# Reshaping a minibinder against a DUF2239 protein

A leucine on an otherwise acidic loop marks the binding site on this target, a DUF2239 domain-containing protein from Pseudomonadota. The site continues across neighboring strands to a helix, and a 69-residue minibinder meets it with its second and third helices. All structures and outcomes here are computed predictions, untested by experiment.

Target sequence: MGRRTTFMVQTFEIHRKRLRPGNRDVAPTESGALKRAEAIAGRMPGAAALRIVADDETGELESVAIPGQFGEVPEDFAEQVSGG

Starting binder: SPEEDKAITEELISELESFVDELTSGLSKRKARRIKRALRNFKRKFRKFGPFIQKQLAIAFKKMMKRAA

The two are predicted to dock like this:
């Protein structure tokens, strides 16, 4: 019983007229990640919350999801979760 | 490009391997073996994701393994 869920926030910024990834940060809860991502999108071009589930004993990666996207988020970001 | 994506992937894997080597150098043989096996298992699915997600996954793995150590 080593299932561990990690919640993260990815920010996005504009560089040379293109969106690119900015900071990456860990949040303690999914709602916390969503609120932070939404708040950041009010000041930055965009942000997204992520949910990563893995087993901390075996290293098995179970799932990756994007429970929320706010503002400008690159199309290829969401596609990278679907495995291509 | 696919070639750039592959280079990013291999760089991240090398970083994870170095991280695990450093993390396990002061641990018991049993715990070190468990964490090294965890990296092997993690890498199998890690390769299926794109580079942005891989960077996030690497951060998550390091955090998870530091806690488990």

Mutations are always in the binder. Each mutant is built on and compared with the incumbent, the best design so far, which stays in place unless a replacement is stated.

## Lys45Val + Phe49Thr

Lys45 in helix 2 forms a salt bridge with target Glu60, lies against target Leu61 and hydrogen-bonds to its backbone. Loop residue Phe49 rests on target Leu61, Val64 and Val81. What do two smaller side chains do?

Result: The modelled interface deteriorates sharply, leaving no reliable binding pose. Both replacements probably lack reach, though their effects cannot be separated.

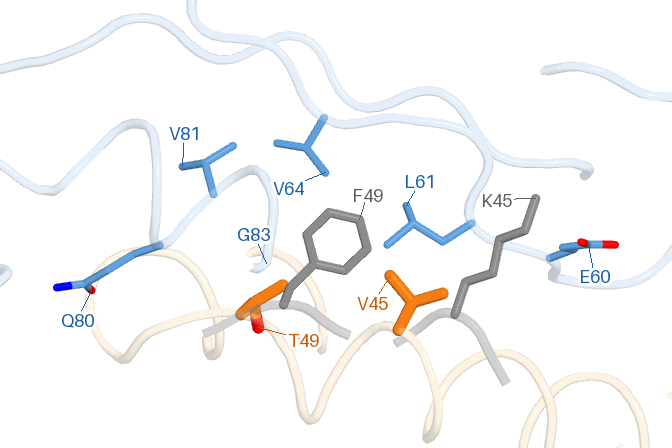
Lys45Val + Phe49Thr near target Glu60, Leu61, Val64 and Val81, with old side chains gray, new ones orange and target residues blue. Only one of the repeated predictions is pictured each time, with dashes for its possible hydrogen bonds; the text follows the consensus of the predictions, so the two can differ.

## Lys45Phe

Lys45 offers charge to target Glu60 and a hydrocarbon stem to target Leu61. How does an aromatic ring compare?

Result: The modelled interaction gets much weaker, and the binder's placement becomes uncertain. A ring can pack, but it cannot make lysine's polar bonds, which likely matter here.

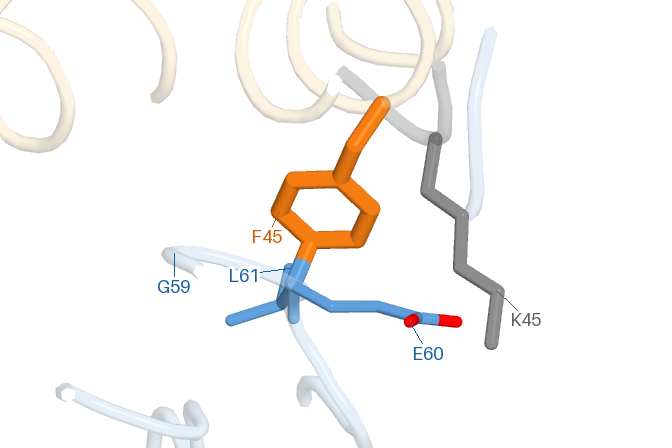
Lys45Phe beside target Gly59, Glu60 and Leu61.

## Phe46Tyr

Phe46 in helix 2 only grazes target Leu61. What follows from adding a hydroxyl?

Result: The mutation is computed to be highly unfavorable, with no dependable pose. So faint an original contact does not explain this.

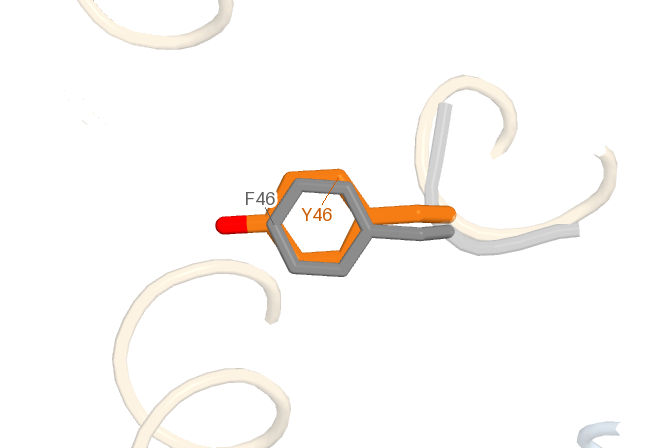
Phe46Tyr, with no target residue close enough to draw.

## Arg34Val

Arg34, earlier in helix 2, just brushes target Glu57. How does valine fare there?

Result: The modelled interface deteriorates greatly, and no clear docking emerges. Contacts say little about why; lost attraction to the acidic loop or valine's poor helix propensity may contribute.

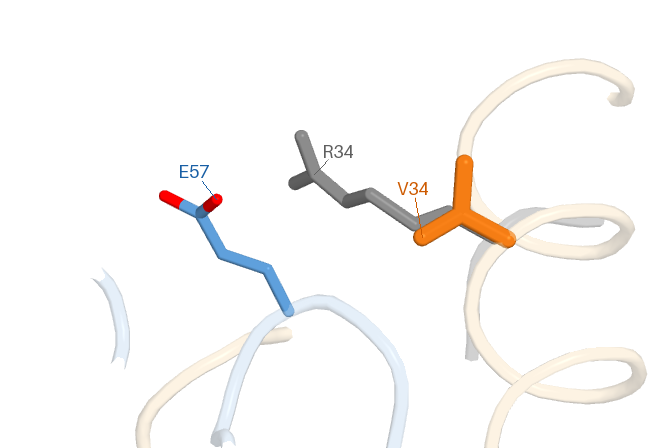
Arg34Val beside target Glu57.

## Asn41His

Asn41 in helix 2 hydrogen-bonds to the backbone of target Thr58. What happens with histidine, another polar residue?

Result: A much weaker modelled interaction follows, without a settled pose. The bond probably depends on the length and geometry of asparagine's amide.

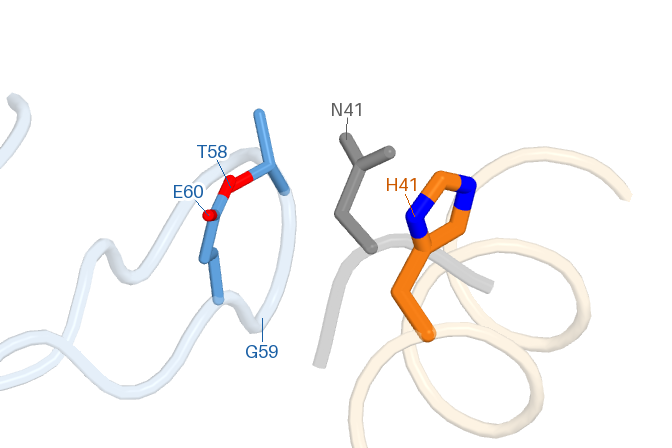
Asn41His beside target Thr58, Gly59 and Glu60.

## Phe42Tyr

Phe42 in helix 2 leans on target Leu61 and shares a backbone-to-backbone hydrogen bond with target Gly59. What does tyrosine change?

Result: This mutant is computed to be very unfavorable and cannot be placed reliably. Tyrosine has the same backbone, so the likely trouble is accommodating its hydroxyl.

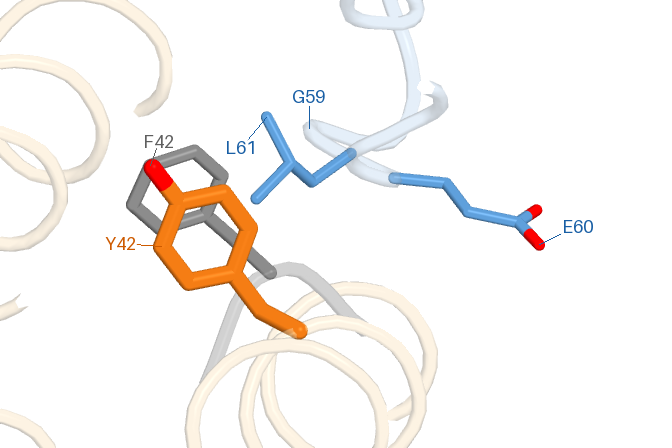
Phe42Tyr near target Gly59, Glu60 and Leu61.

## Lys45Val + Met64Lys

Lys45 engages target Glu60 and Leu61, while Met64 in helix 3 lies across target Arg4, Ala54, Asp55 and Asp56. What comes of removing one positive charge and adding another?

Result: The modelled interface deteriorates severely, with no trustworthy pose. Losing the salt bridge or placing lysine near target Arg4 could each be responsible.

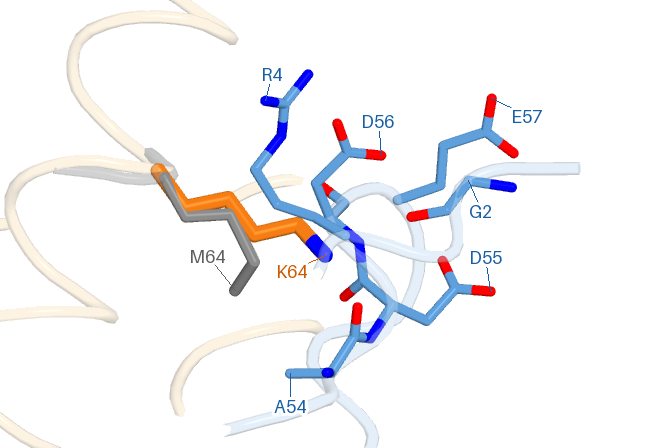
Met64Lys, laid onto the earlier design's pose, near target Arg4, Ala54, Asp55 and Asp56.

## Lys63Leu

Lys63 in helix 3 makes only glancing contact with Val26 on a target strand. How does leucine compare?

Result: The modelled interface improves, and this mutant becomes the incumbent. Leu63 settles against target Val26, and binder Phe42 gains packing with target Gly59. A nonpolar side chain probably suits the valine better than a charged one.

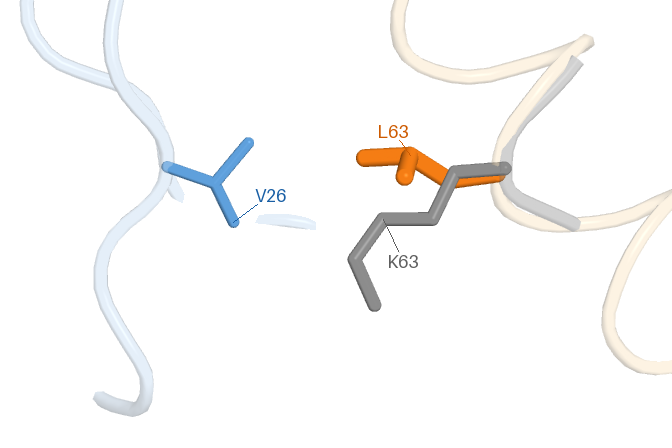
Lys63Leu beside target Val26.

## Arg34Ile + Ala60Gly

Arg34 skims target Glu57, and Ala60 in helix 3 sits against target Thr6 and Ile52. What do isoleucine and glycine do together?

Result: The modelled interaction gets far weaker, and the pose is unresolved. Glycine removes a packing methyl and may loosen the helix, but Arg34Val suggests that losing the arginine could suffice.

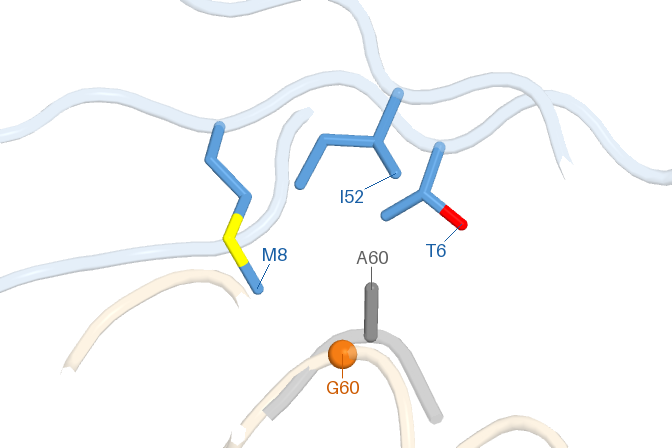
Ala60Gly near target Thr6, Met8 and Ile52.

## Phe46Tyr with Leu63 present

Phe46 still scarcely reaches target Leu61. How does tyrosine fare in the new incumbent?

Result: It is computed to be unfavorable. Tyr46 holds no consistent target contact, although binder Lys45 regains a salt bridge to target Glu60 that this incumbent lacks. The contacts leave the setback unexplained; the hydroxyl may disturb the binder's own packing.

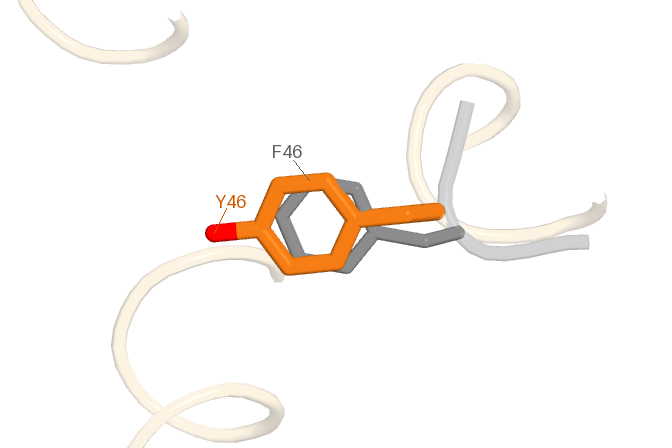
Phe46Tyr, with no target residue within drawing range.

## Gly50Tyr + Pro51Tyr

Loop residue Gly50 and Pro51, which begins helix 3, each lightly touch target Gln80 in the incumbent. What happens with two tyrosines?

Result: The modelled interface deteriorates drastically, and no arrangement is predicted with confidence. Two bulky rings may distort the turn into helix 3.

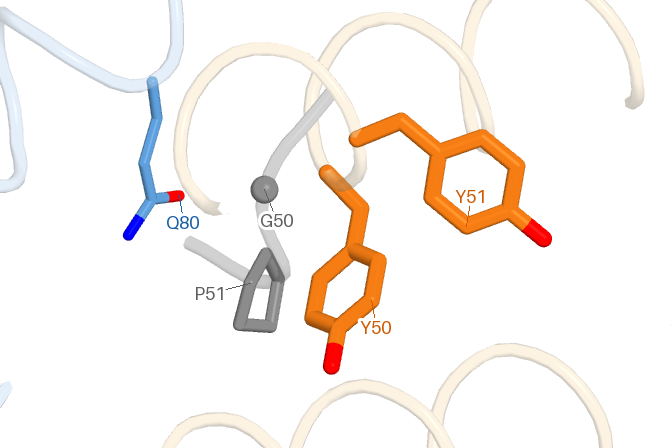
Gly50Tyr + Pro51Tyr, laid onto the earlier design's pose, beside target Gln80.

## Arg44Tyr + Lys55Trp

Arg44 in helix 2 forms a salt bridge with target Glu60. Lys55 in helix 3 lies against target Arg24 despite their like charges. How do aromatic replacements fare?

Result: The modelled interaction gets weaker. Trp55 rests on target Arg24 without the repulsion, but Tyr44 finds no lasting partner and binder Phe42 loses its packing with target Gly59. The lost salt bridge plausibly outweighs any relief.

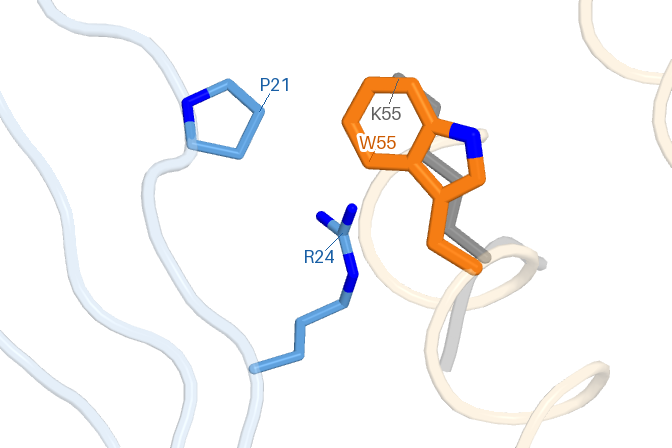
Lys55Trp near target Pro21 and Arg24.

## Asn41His with Leu63 present

Asn41 retains its hydrogen bond to the backbone of target Thr58. What does histidine do in this setting?

Result: The modelled interface deteriorates. His41 merely brushes target Thr58, Gly59 and Glu60. Binder Lys45 recovers its salt bridge, but binder Phe42 stops packing against target Gly59. The missing hydrogen bond is again the likely cost.

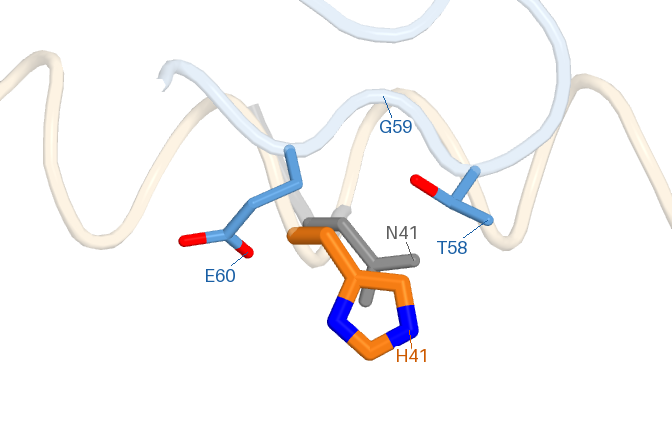
Asn41His near target Thr58, Gly59 and Glu60.

## Phe42Thr + Pro51Ser

Phe42 contacts target Leu61 and Gly59, bonding to the latter's backbone, while Pro51 grazes target Gln80. What follows from two small polar replacements?

Result: The pair is computed to be strongly unfavorable, with no credible pose. Threonine probably cannot cover the target leucine as phenylalanine does, though losing proline may also count.

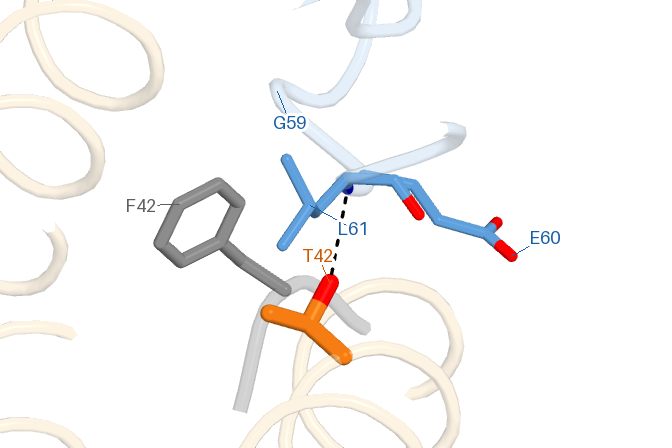
Phe42Thr beside target Gly59, Glu60 and Leu61.

## Arg34Glu + Ala60Glu

Arg34 just reaches target Glu57, and Ala60 nestles against target Thr6 and Ile52. What do two acidic residues bring?

Result: The modelled interaction gets much weaker. The glutamate at binder position 60 hydrogen-bonds to target Thr6 and pairs with target Arg24, and contacts appear with target Glu62 and Gly83. However, binder Arg44 loses its salt bridge, and packing on target Gly59 and Phe77 is reduced. The larger residue may shift the binder, or binder Glu34, now without stable contact, may repel the acidic loop.

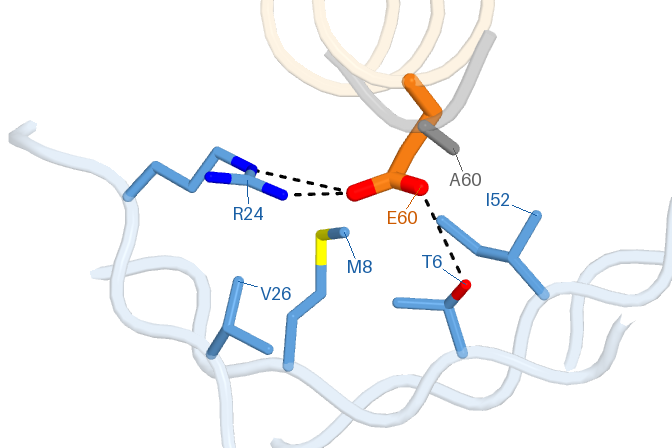
Ala60Glu near target Thr6, Arg24 and Ile52.

## Gly50Ser + Ile53Met

Gly50 skims target Gln80, and Ile53 in helix 3 lies on Phe77, Gln80 and Val81 of the target helix. How do serine and methionine compare?

Result: The pair is computed to be favorable, and both join the incumbent. Met53 keeps target Val81 and reaches target strand residues Ile52 and Val64, while Ser50 still only skims target Gln80. Binder Phe49 adds target Ser82 and Gly83, though binder Phe42 loses its backbone bond. Methionine's flexible length may fit this hydrophobic patch better, but neither mutation is tested alone.

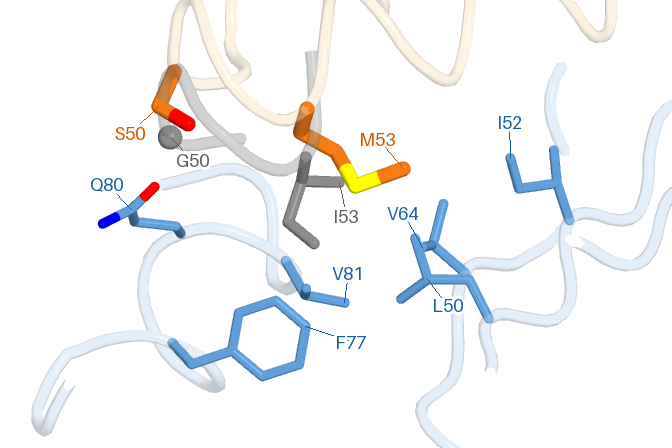
Gly50Ser + Ile53Met near target Ile52, Val64, Phe77, Gln80 and Val81.

## Gln56Asn

Gln56 in helix 3 hydrogen-bonds to target Gln10 and touches target Met8, Arg24 and Leu50. What happens when it is one methylene shorter?

Result: The modelled interaction gets stronger, making this the incumbent. Asn56 keeps every partner except target Arg24. Binder Phe42 regains its backbone bond, binder Lys45 regains its salt bridge, and binder Phe52 meets target Phe12. The shorter amide may let the whole binder seat better.

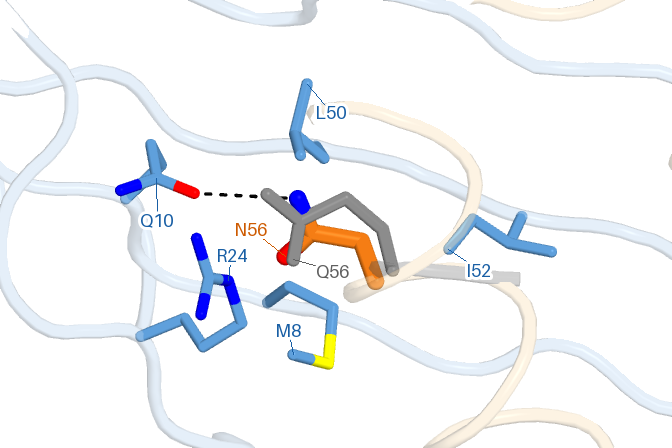
Gln56Asn among target Met8, Gln10, Arg24 and Leu50.

## Arg34Glu + Asn41Leu

Arg34 brushes target Glu57, and Asn41 bonds to the backbone of target Thr58. What do a charge reversal and a nonpolar replacement produce?

Result: The modelled interface deteriorates steeply. Glu34 stays marginally in touch with target Glu57, and Leu41 meets target Thr58 without a hydrogen bond. Binder Phe42 loses its backbone bond and its contact with target Leu61, and binder Arg44 loses its salt bridge. Both mutations may loosen the hold on the loop.

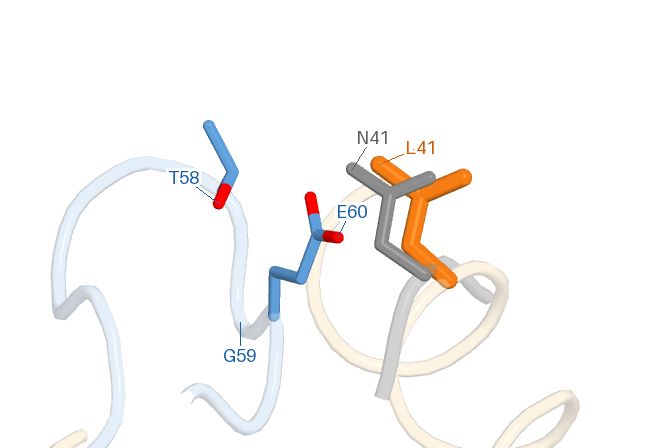
Asn41Leu beside target Thr58, Gly59 and Glu60.

## Phe49Tyr

Phe49 now spans target Leu61, Val64, Val81, Ser82 and Gly83. What does a hydroxyl do on this ring?

Result: The modelled interface is essentially unchanged, so the incumbent stays. Tyr49 keeps the same partners, suggesting that the ring does the work and the hydroxyl is simply tolerated.

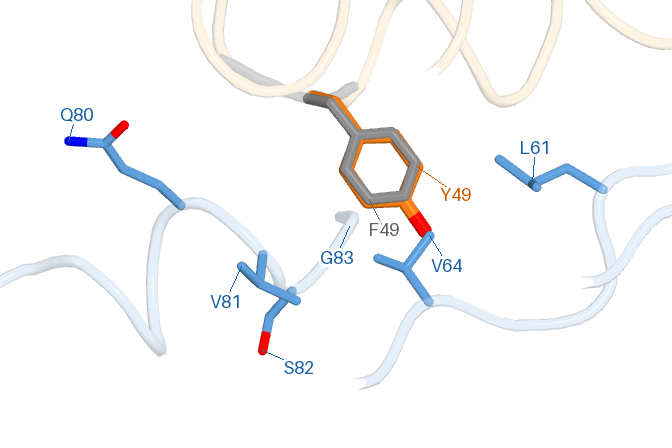
Phe49Tyr among target Leu61, Val64, Val81, Ser82 and Gly83.

## The resulting design

The best design carries Gly50Ser + Ile53Met + Gln56Asn + Lys63Leu. Its modelled interface improves greatly on the start and is predicted with confidence.

Final binder: SPEEDKAITEELISELESFVDELTSGLSKRKARRIKRALRNFKRKFRKFSPFMQKNLAIAFKLMMKRAA

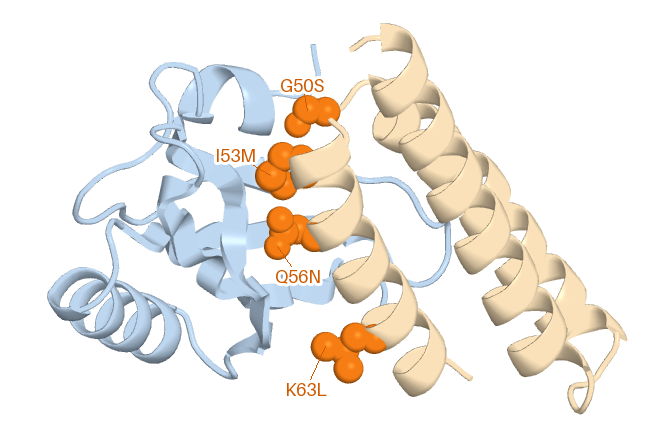
The final complex, with the target pale blue, the binder pale orange and side chains that differ from the start as orange spheres.

## What this target wants from a binder

Along the target's acidic loop, the predictions favor precise polar contacts from binder helix 2: Asn41 for the backbone of target Thr58, and positive Arg44 and Lys45 for target Glu60. Target Leu61 is covered by rings, with phenylalanine preferred at binder position 42 and either phenylalanine or tyrosine accepted at 49.

Across the target's strands and helix, they favor a mostly nonpolar face on binder helix 3. Its Phe52 meets target Phe12 and Phe77, Met53 (introduced with Ser50) meets target Leu50, Val64 and Val81, and Leu57, Ile59, Ala60 and Met64 extend the packing. A short amide at binder position 56 suits target Gln10. Leucine is preferred to lysine at binder position 63, although its contact with target Val26 does not persist in the final model.

The predictions argue against tyrosine at binder positions 42 and 46, and against replacing the binder's Asn41, Lys45 or even its lightly contacting Arg34. On the less direct evidence of paired mutations, they also discourage losing binder Arg44, putting bulky rings at binder positions 50 and 51, and placing glycine or glutamate at 60 or lysine at 64.